Computational replacements in a nanobody against an L-PSP family endoribonuclease

The target was an L-PSP family endoribonuclease from Desulfovibrio vulgaris; the sequence may be one domain of it.

Target sequence: MADRYPILPGGAPAPVAPYSPGMVCGSFLFVSGQLPLDAATGVLIEGDIRERTRQALRNMQAVVRAAGCELSCAVRVNIYLADMNDFAAVNEVYKTFFCKPYPARTAIQAAALPLGSDILIDGIFAL

Starting binder, a nanobody with residues numbered sequentially along the chain: EVQLVESGGGVVQPGGSLRLSCVASRIILGLVLTAWYRQTPGNQRDWLATINIRTRKGYADSVKGRFTVSRDNAKNTVYLQMNSLRPEDTALYYCRDFRHDYWGQGTLVTVSS

Folding the sequences together gives this model.
């Protein structure tokens, strides 16, 4: 019996890069940093920061649902931004995906994000 | 060895309902994540629903509102209740144990007039 095991969104094949979209250990799900990738193509979507935040959160939802939960299971969320001036817009979208009680959260501005993205979101969920 | 056995498939008219069962041996389904998938010929298996150890659930958009996953711990069985069936739901249905990455043999559902 494995002590930890991976979760893939929607039954998709494992990524070719060396990470798991989700990893379960005990009663916790660890979700990798989600970029605003189109789920079908794997390419960063176009649009403004609000649209990309929605997409990153939908990508997170897909992993969480495959593990048998919803974003309401979140206990920790980290938000990484290319530009902290985007934070207010990100919060407006974020509040449409989460309900009270809110998860613990950190938001920071990073020097660079993968693929030149302007947002990356990860989280920890209680199953 | 861990074994998962699906049953309850059959032929049903559009709009009908079926309940699938997944019975496990040598593993307690209340202690693992159990998911349902389906597969049509020539295609990859599509994830449908997962029930977790605390009986929380996640659904694919294509079935949300029509399908319900549940668990009976006394019978060590996970169910998939399928309502409002459509011809595109015709497929071989599998259950999966994520911890052991084991699949059952599948049970066939055919939705046709």
């Amino acid at each position: 019996m494995a002590d930890r095991y991976p979760i893939l969104p929607g039954g998709a094949p494992a990524p070719v890069a060396p990470y798991s979209p989700g990893m379960v250990c005990g009663s916790f799900l660890f979700v990798s940093g989600q970029l605003p990738l189109d789920a079908a193509t794997g390419v960063l979507i176009e649009g403004d920061i609000r649209e990309r935040t929605r997409q990153a959160l939908r990508n997170m939802q897909a992993v969480v649902r495959a593990a048998g939960c919803e974003l309401s299971c979140a206990v920790r969320v980290n938000i990484y931004l290319a530009d902290m001036n985007d934070f207010a817009a990100v919060n407006e979208v974020y509040k449409t995906f989460f309900c009270k009680p809110y998860p613990a959260r950190t938001a920071i501005q990073a020097a660079a994000l993968p693929l030149g993205s302007d947002i990356l979101i990860d989280g920890i969920f209680a199953l | 060895e861990v074994q998962l056995v699906e049953s309850g498939g059959g032929v049903v008219q559009p709009g009908g309902s079926l309940r699938l069962s997944c019975v496990a041996s040598r593993i307690i389904l209340g202690l693992v994540l159990t998911a349902w998938y389906r597969q049509t010929p020539g295609n990859q298996r599509d994830w449908l629903a997962t029930i977790n150890i605390r009986t929380r659930k996640g659904y694919a958009d294509s079935v949300k509102g029509r399908f319900t996953v549940s668990r009976d711990n006394a019978k060590n069985t996970v169910y998939l209740q399928m309502n409002s069936l459509r011809p595109e739901d015709t497929a071989l249905y599998y259950c999966r144990d994520f911890r052991h990455d084991y699949w059952g043999q599948g049970t066939l559902v055919t939705v046709s007039s």

Every structure and every outcome below was computed, not measured: each verdict on binding is a prediction drawn from a score of the modelled interface.

Trial 1. The starting design was the first parent, the name used here for the best design so far. The replacement was R54W, in CDR2. The parent's Arg54 lay against Leu127 of the target, a contact that its long, charged side chain made without any hydrogen bond. Tryptophan offered a broad aromatic surface instead. The change was predicted to be severely damaging, so the parent kept Arg54. The model gave no reliable placement for Trp54, so its contacts cannot be read. One likely reason is size: the bulky ring system may not have fitted beside Leu127.

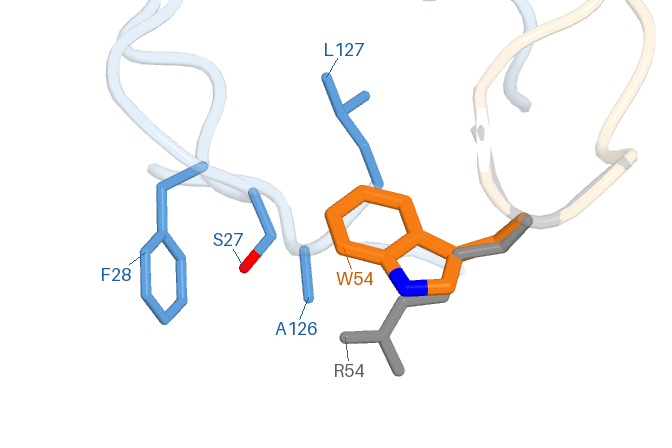
Close-up of R54W laid onto the parent's pose, with the old side chain in gray, the new one in orange and target residues Ser27, Phe28, Ala126 and Leu127 in blue. Each close-up shows one of several predicted models, with close polar atoms joined by dashes; only those that persist from model to model count as bonds in the text.

Trial 2. The same CDR2 position was changed again, this time by R54N. Arg54 still touched only Leu127, and asparagine was a shorter, uncharged but polar substitute. Predicted binding was improved, and the design carrying Asn54 became the parent. The Asn54 side chain kept the contact with Leu127 and added a hydrogen bond to that residue's backbone. Nearby, the binder's Arg56 also gained a side-chain hydrogen bond to the backbone of Leu127, while giving up its contact with the target's Cys73. The gain probably came from the new polar contacts with Leu127.

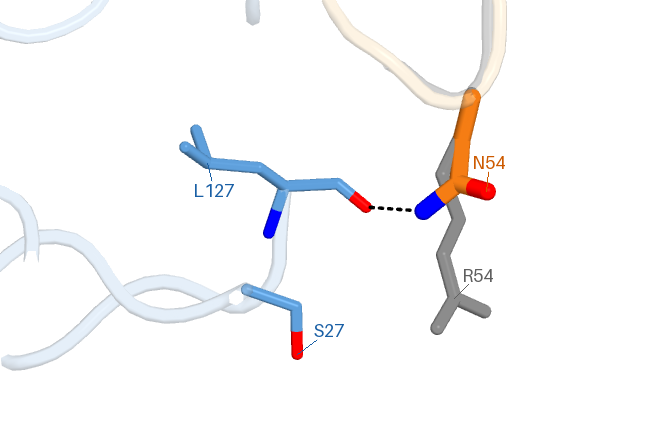
Close-up of R54N beside target residues Ser27 and Leu127.

Trial 3. The replacement was R56L, also in CDR2. In the parent, Arg56 rested against the target's Cys69 and its side chain hydrogen-bonded to the backbone of Leu127. Leucine was greasy and uncharged. The result was a large predicted loss, and Arg56 stayed. Leu56 had no dependable modelled position, so any new contacts remained unknown. A plausible cause is that leucine's side chain cannot form a hydrogen bond and so could not replace the one to Leu127.

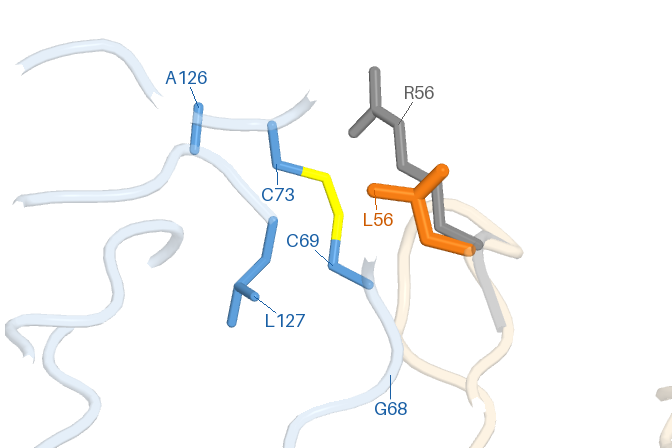
Close-up of R56L laid onto the parent's pose, with target residues Gly68, Cys69, Cys73, Ala126 and Leu127.

Trial 4. Next came N52V, near the middle of CDR2. Asn52 touched Gly68 and Leu127 of the target, and its side chain hydrogen-bonded to the backbone of Gly68. Valine was of similar size but nonpolar. The modelled interface deteriorated sharply, and the parent was unchanged. The pose of Val52 was too uncertain to interpret. Since the two side chains differ little in bulk, the lost ability to hydrogen-bond is the likelier explanation.

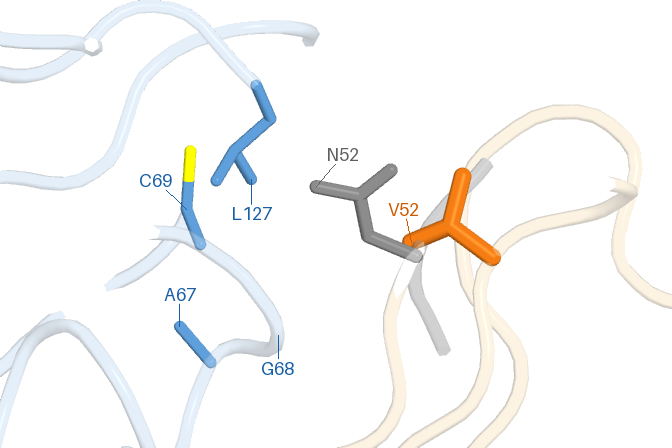
Close-up of N52V near target residues Ala67, Gly68, Cys69 and Leu127.

Trial 5. G58N put a side chain at a CDR2 position that had none. Gly58 sat at the edge of the interface, making only marginal contact with the target's Arg65, Gly68 and Cys69. Asparagine brought both bulk and polarity. Predicted affinity was much lower, so Gly58 was retained. The model did not place Asn58 with confidence. The added bulk may have been hard to accommodate so close to the target.

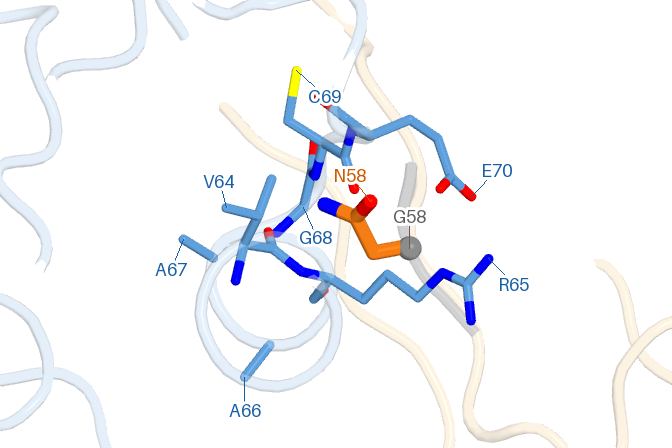
Close-up of G58N laid onto the parent's pose, with target residues including Arg65, Gly68, Cys69 and Glu70.

Trial 6. T50M altered the start of CDR2. Thr50 lay against Ala66, Ala67 and Gly68 of the target, and its side chain hydrogen-bonded to the backbone of Ala66. Methionine was longer and had no hydroxyl group. This replacement was predicted to be highly damaging, and Thr50 remained in the parent. No trustworthy arrangement emerged for Met50. The loss of the hydroxyl, the extra length, or both could account for the result.

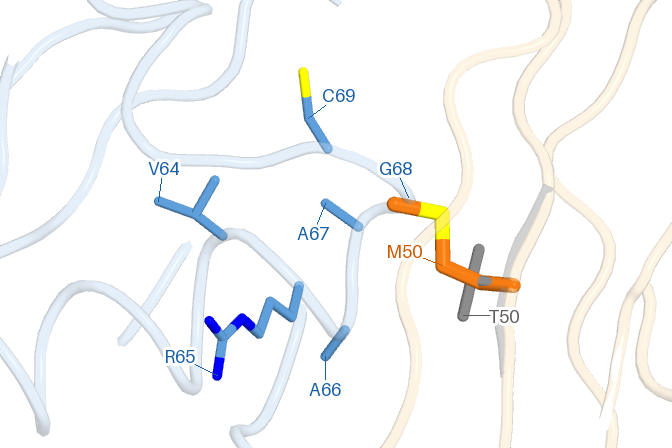
Close-up of T50M laid onto the parent's pose, with target residues including Arg65, Ala66, Ala67 and Gly68.

Trial 7. K57I exchanged a charged CDR2 residue for a branched, nonpolar one. Lys57 met the target through its backbone, which hydrogen-bonded with the backbone of Gly68; its side chain had no listed contact. Predicted binding was essentially unchanged, and the parent kept Lys57. In the model, Ile57 no longer made the backbone hydrogen bond and had only slight contact with Gly68 and Cys69. That bond may have contributed little, or its loss may have been offset elsewhere.

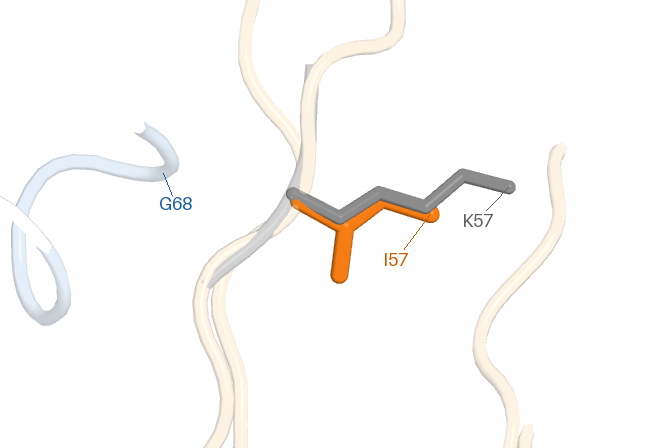
Close-up of K57I beside target residue Gly68.

Trial 8. Two CDR2 replacements were made together: N52A and K57P. Asn52 still supplied its side-chain hydrogen bond to the backbone of Gly68 and its contacts with Gly68 and Leu127, while Lys57 still paired backbone to backbone with Gly68. The double change brought a large predicted loss, and neither replacement was kept. Neither new residue was placed reliably. Alanine cannot make the side-chain hydrogen bond of Asn52, which may have contributed, but the pair was not separated, so the share due to Pro57 is unknown.

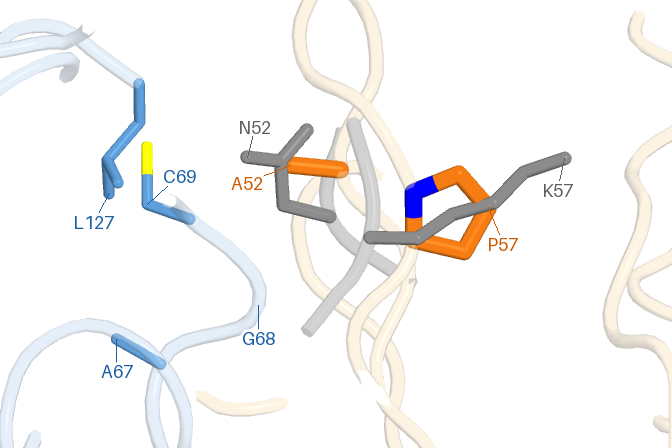
Close-up of N52A and K57P near target residues Ala67, Gly68, Cys69 and Leu127.

Trial 9. R56Y returned to the arginine that touched Cys69 and hydrogen-bonded through its side chain to the backbone of Leu127. Unlike leucine, tyrosine carried a hydroxyl group that could in principle hydrogen-bond, along with an aromatic ring. Predicted affinity was far lower, and Arg56 stayed in place. Tyr56 could not be positioned confidently. Its rigid ring may have been a poor stand-in for arginine's long, flexible, charged side chain.

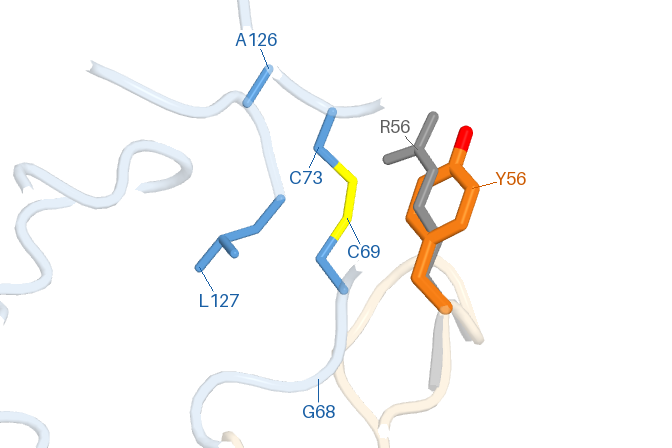
Close-up of R56Y laid onto the parent's pose, with target residues Gly68, Cys69, Cys73, Ala126 and Leu127.

Trial 10. T55D placed a negative charge in CDR2 at a residue with no lasting contact with the target. The modelled interface deteriorated, though less drastically than in the heaviest losses, and Thr55 was kept. Asp55 made no steady contact either. The visible change was in its neighbor: the binder's Arg56 regained contact with the target's Cys73 but lost its hydrogen bond to the backbone of Leu127. The new negative charge may have disturbed the positively charged Arg56.

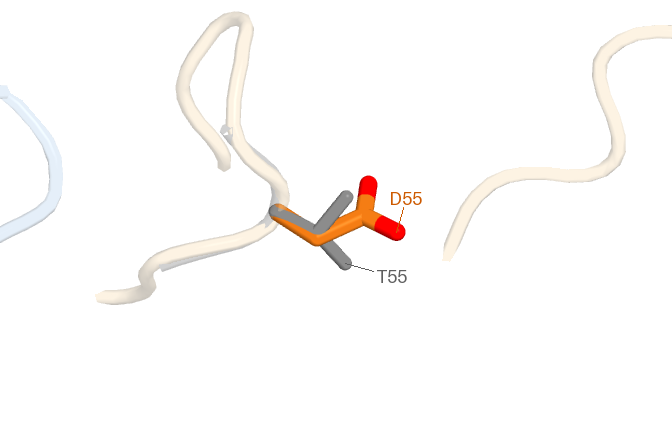
Close-up of T55D, where no target residue was close enough to be drawn.

Trial 11. R56I and G58W were introduced together in CDR2. Arg56 held its contact with Cys69 and its hydrogen bond to the backbone of Leu127, and Gly58 only skirted Arg65, Gly68 and Cys69. The pair was predicted to be very damaging, so the parent stayed as it was. Neither Ile56 nor Trp58 had a credible modelled position. Isoleucine removed hydrogen-bonding ability and tryptophan added great bulk; either could have hurt, and this trial could not divide the blame.

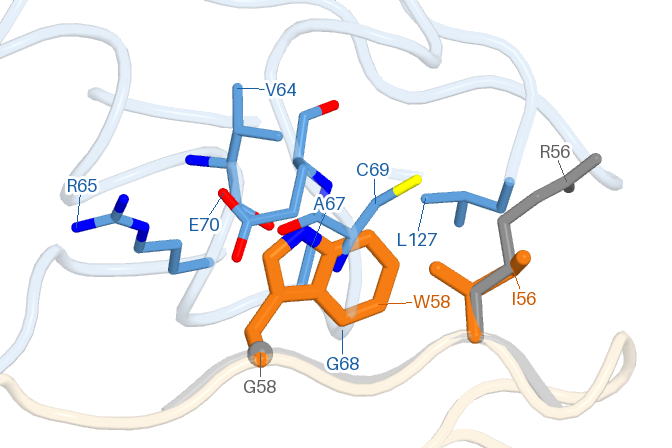
Close-up of R56I and G58W laid onto the parent's pose, with target residues including Arg65, Gly68, Cys69 and Leu127.

Trial 12. V32S moved to CDR1, exchanging a nonpolar residue for a small polar one. Val32 had no steady contact with the target. The replacement was predicted to be advantageous, and Ser32 was carried forward in a new parent. Ser32 made no steady target contact either, so the direct contacts do not explain the gain.

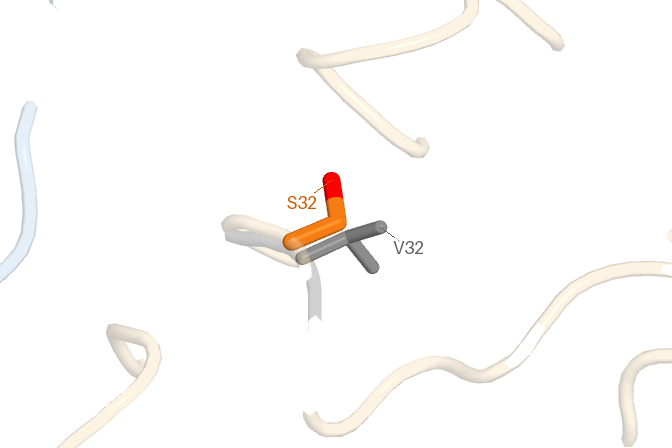
Close-up of V32S, where no target residue was close enough to be drawn.

Trial 13. I53Y changed a CDR2 residue that lay against the target's Ser27. Tyrosine was larger and aromatic, with a polar hydroxyl at its tip. A large predicted loss followed, and Ile53 was retained. This time the new contact could be read: Tyr53 lay against Leu127 rather than Ser27. The bigger ring may have been unable to occupy isoleucine's place, and touching Leu127 evidently did not compensate in the prediction.

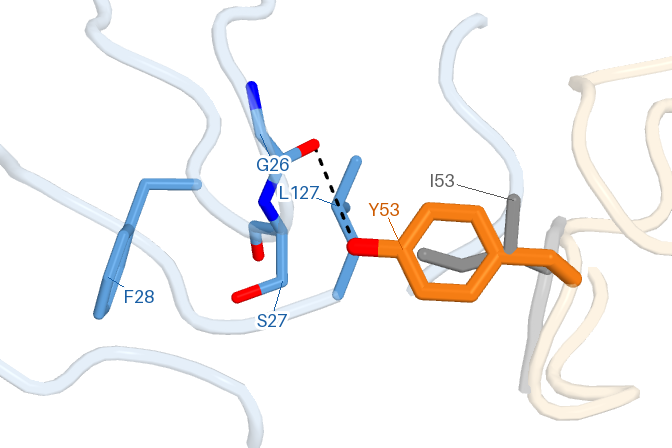
Close-up of I53Y near target residues Gly26, Ser27, Phe28 and Leu127.

Trial 14. R56Y was tried again, now in the parent carrying Ser32. Here Arg56 was modelled against both Cys69 and Cys73 of the target. Predicted binding was again greatly reduced, and arginine remained. As before, Tyr56 had no reliable pose. The repeated result suggests that tyrosine's different shape and lack of charge suited this site poorly with either residue at position 32.

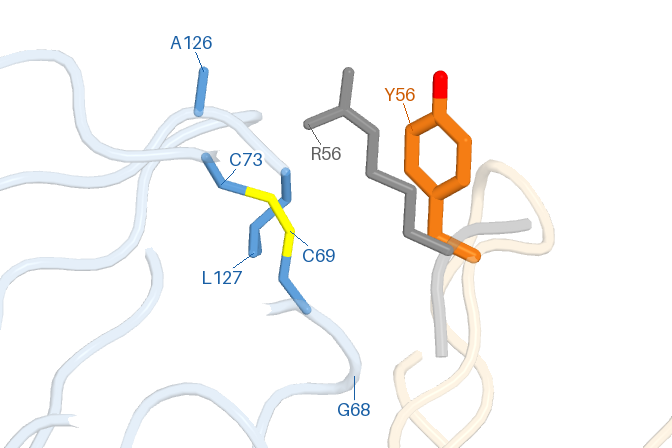
Close-up of R56Y near target residues Gly68, Cys69, Cys73, Ala126 and Leu127.

Trial 15. K57V in CDR2 was combined with F98L in CDR3. Lys57 made its backbone hydrogen bond with Gly68, and Phe98 lay against Tyr5 and Ile7 of the target. Both replacements were nonpolar, and leucine was smaller than phenylalanine. Predicted affinity was higher, and both entered the new parent. Val57 lost the backbone bond and only grazed Gly68 and Cys69; Leu98 kept Tyr5 but not Ile7, and Arg56 lost its contact with Cys69. These listed changes were mostly losses, so they do not explain the gain, nor can it be assigned to either replacement.

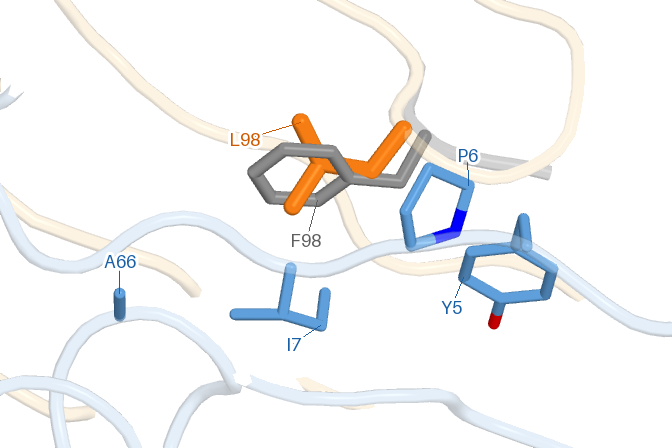
Close-up of F98L, from the trial that paired it with K57V, near target residues Tyr5, Pro6, Ile7 and Ala66.

Trial 16. R99K exchanged one positively charged CDR3 residue for another. Arg99 touched Asp3 and Tyr5 of the target and formed a salt bridge with Asp3. Predicted binding was about the same, so the parent kept Arg99. Lys99 reproduced the same contacts, including the salt bridge. The retained positive charge probably explains why the change was tolerated.

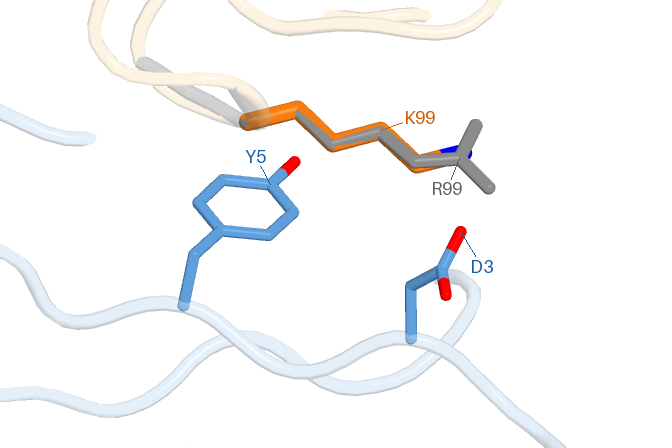
Close-up of R99K beside target residues Asp3 and Tyr5.

The best design overall was the parent left standing after these trials. It carried R54N, V32S, K57V and F98L, and its predicted binding was far better than that of the starting design.

Final binder sequence: EVQLVESGGGVVQPGGSLRLSCVASRIILGLSLTAWYRQTPGNQRDWLATININTRVGYADSVKGRFTVSRDNAKNTVYLQMNSLRPEDTALYYCRDLRHDYWGQGTLVTVSS

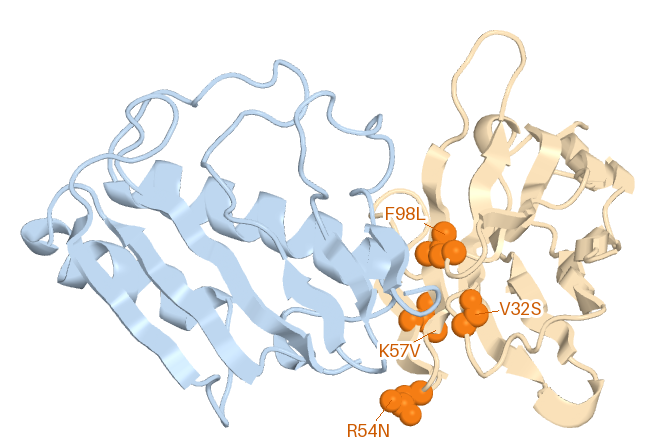
The whole final complex, with the target in pale blue, the binder in pale orange and the side chains that differ from the start as orange spheres.

What this target appeared to want was a CDR2 that matched its exposed backbone with well-sized polar side chains. The predictions favored asparagine at 52, threonine at 50 and arginine at 56, which hydrogen-bonded to the backbones of Gly68, Ala66 and Leu127 respectively. Nonpolar replacements at these positions fared badly, as did tyrosine at 56, though some were tested only in pairs. At 54, short, polar asparagine was favored over arginine, and bulky tryptophan was to be avoided.

Space mattered too. The predictions favored glycine at 58, where asparagine alone was harmful, and isoleucine over tyrosine at 53. At 55, a negative charge was best avoided. Position 57 was more forgiving: isoleucine was neutral, and valine appeared in a successful pair, so the lysine was not essential.

In CDR3, a positive charge at 99 suited Asp3, whether from arginine or lysine. Leucine at 98 was acceptable beside Tyr5, but its own benefit remained unproven. Serine at 32 was favored for reasons the contacts did not reveal.

Other contacts were never tested by replacement: Leu33 against Tyr5, Ala67 and Leu127; Trp47 against Gly10, Arg65 and Ala66; and the salt bridges from Asp61 to Arg65 and from Lys64 to Glu70. Keeping them was the cautious choice, since the final model retained them all.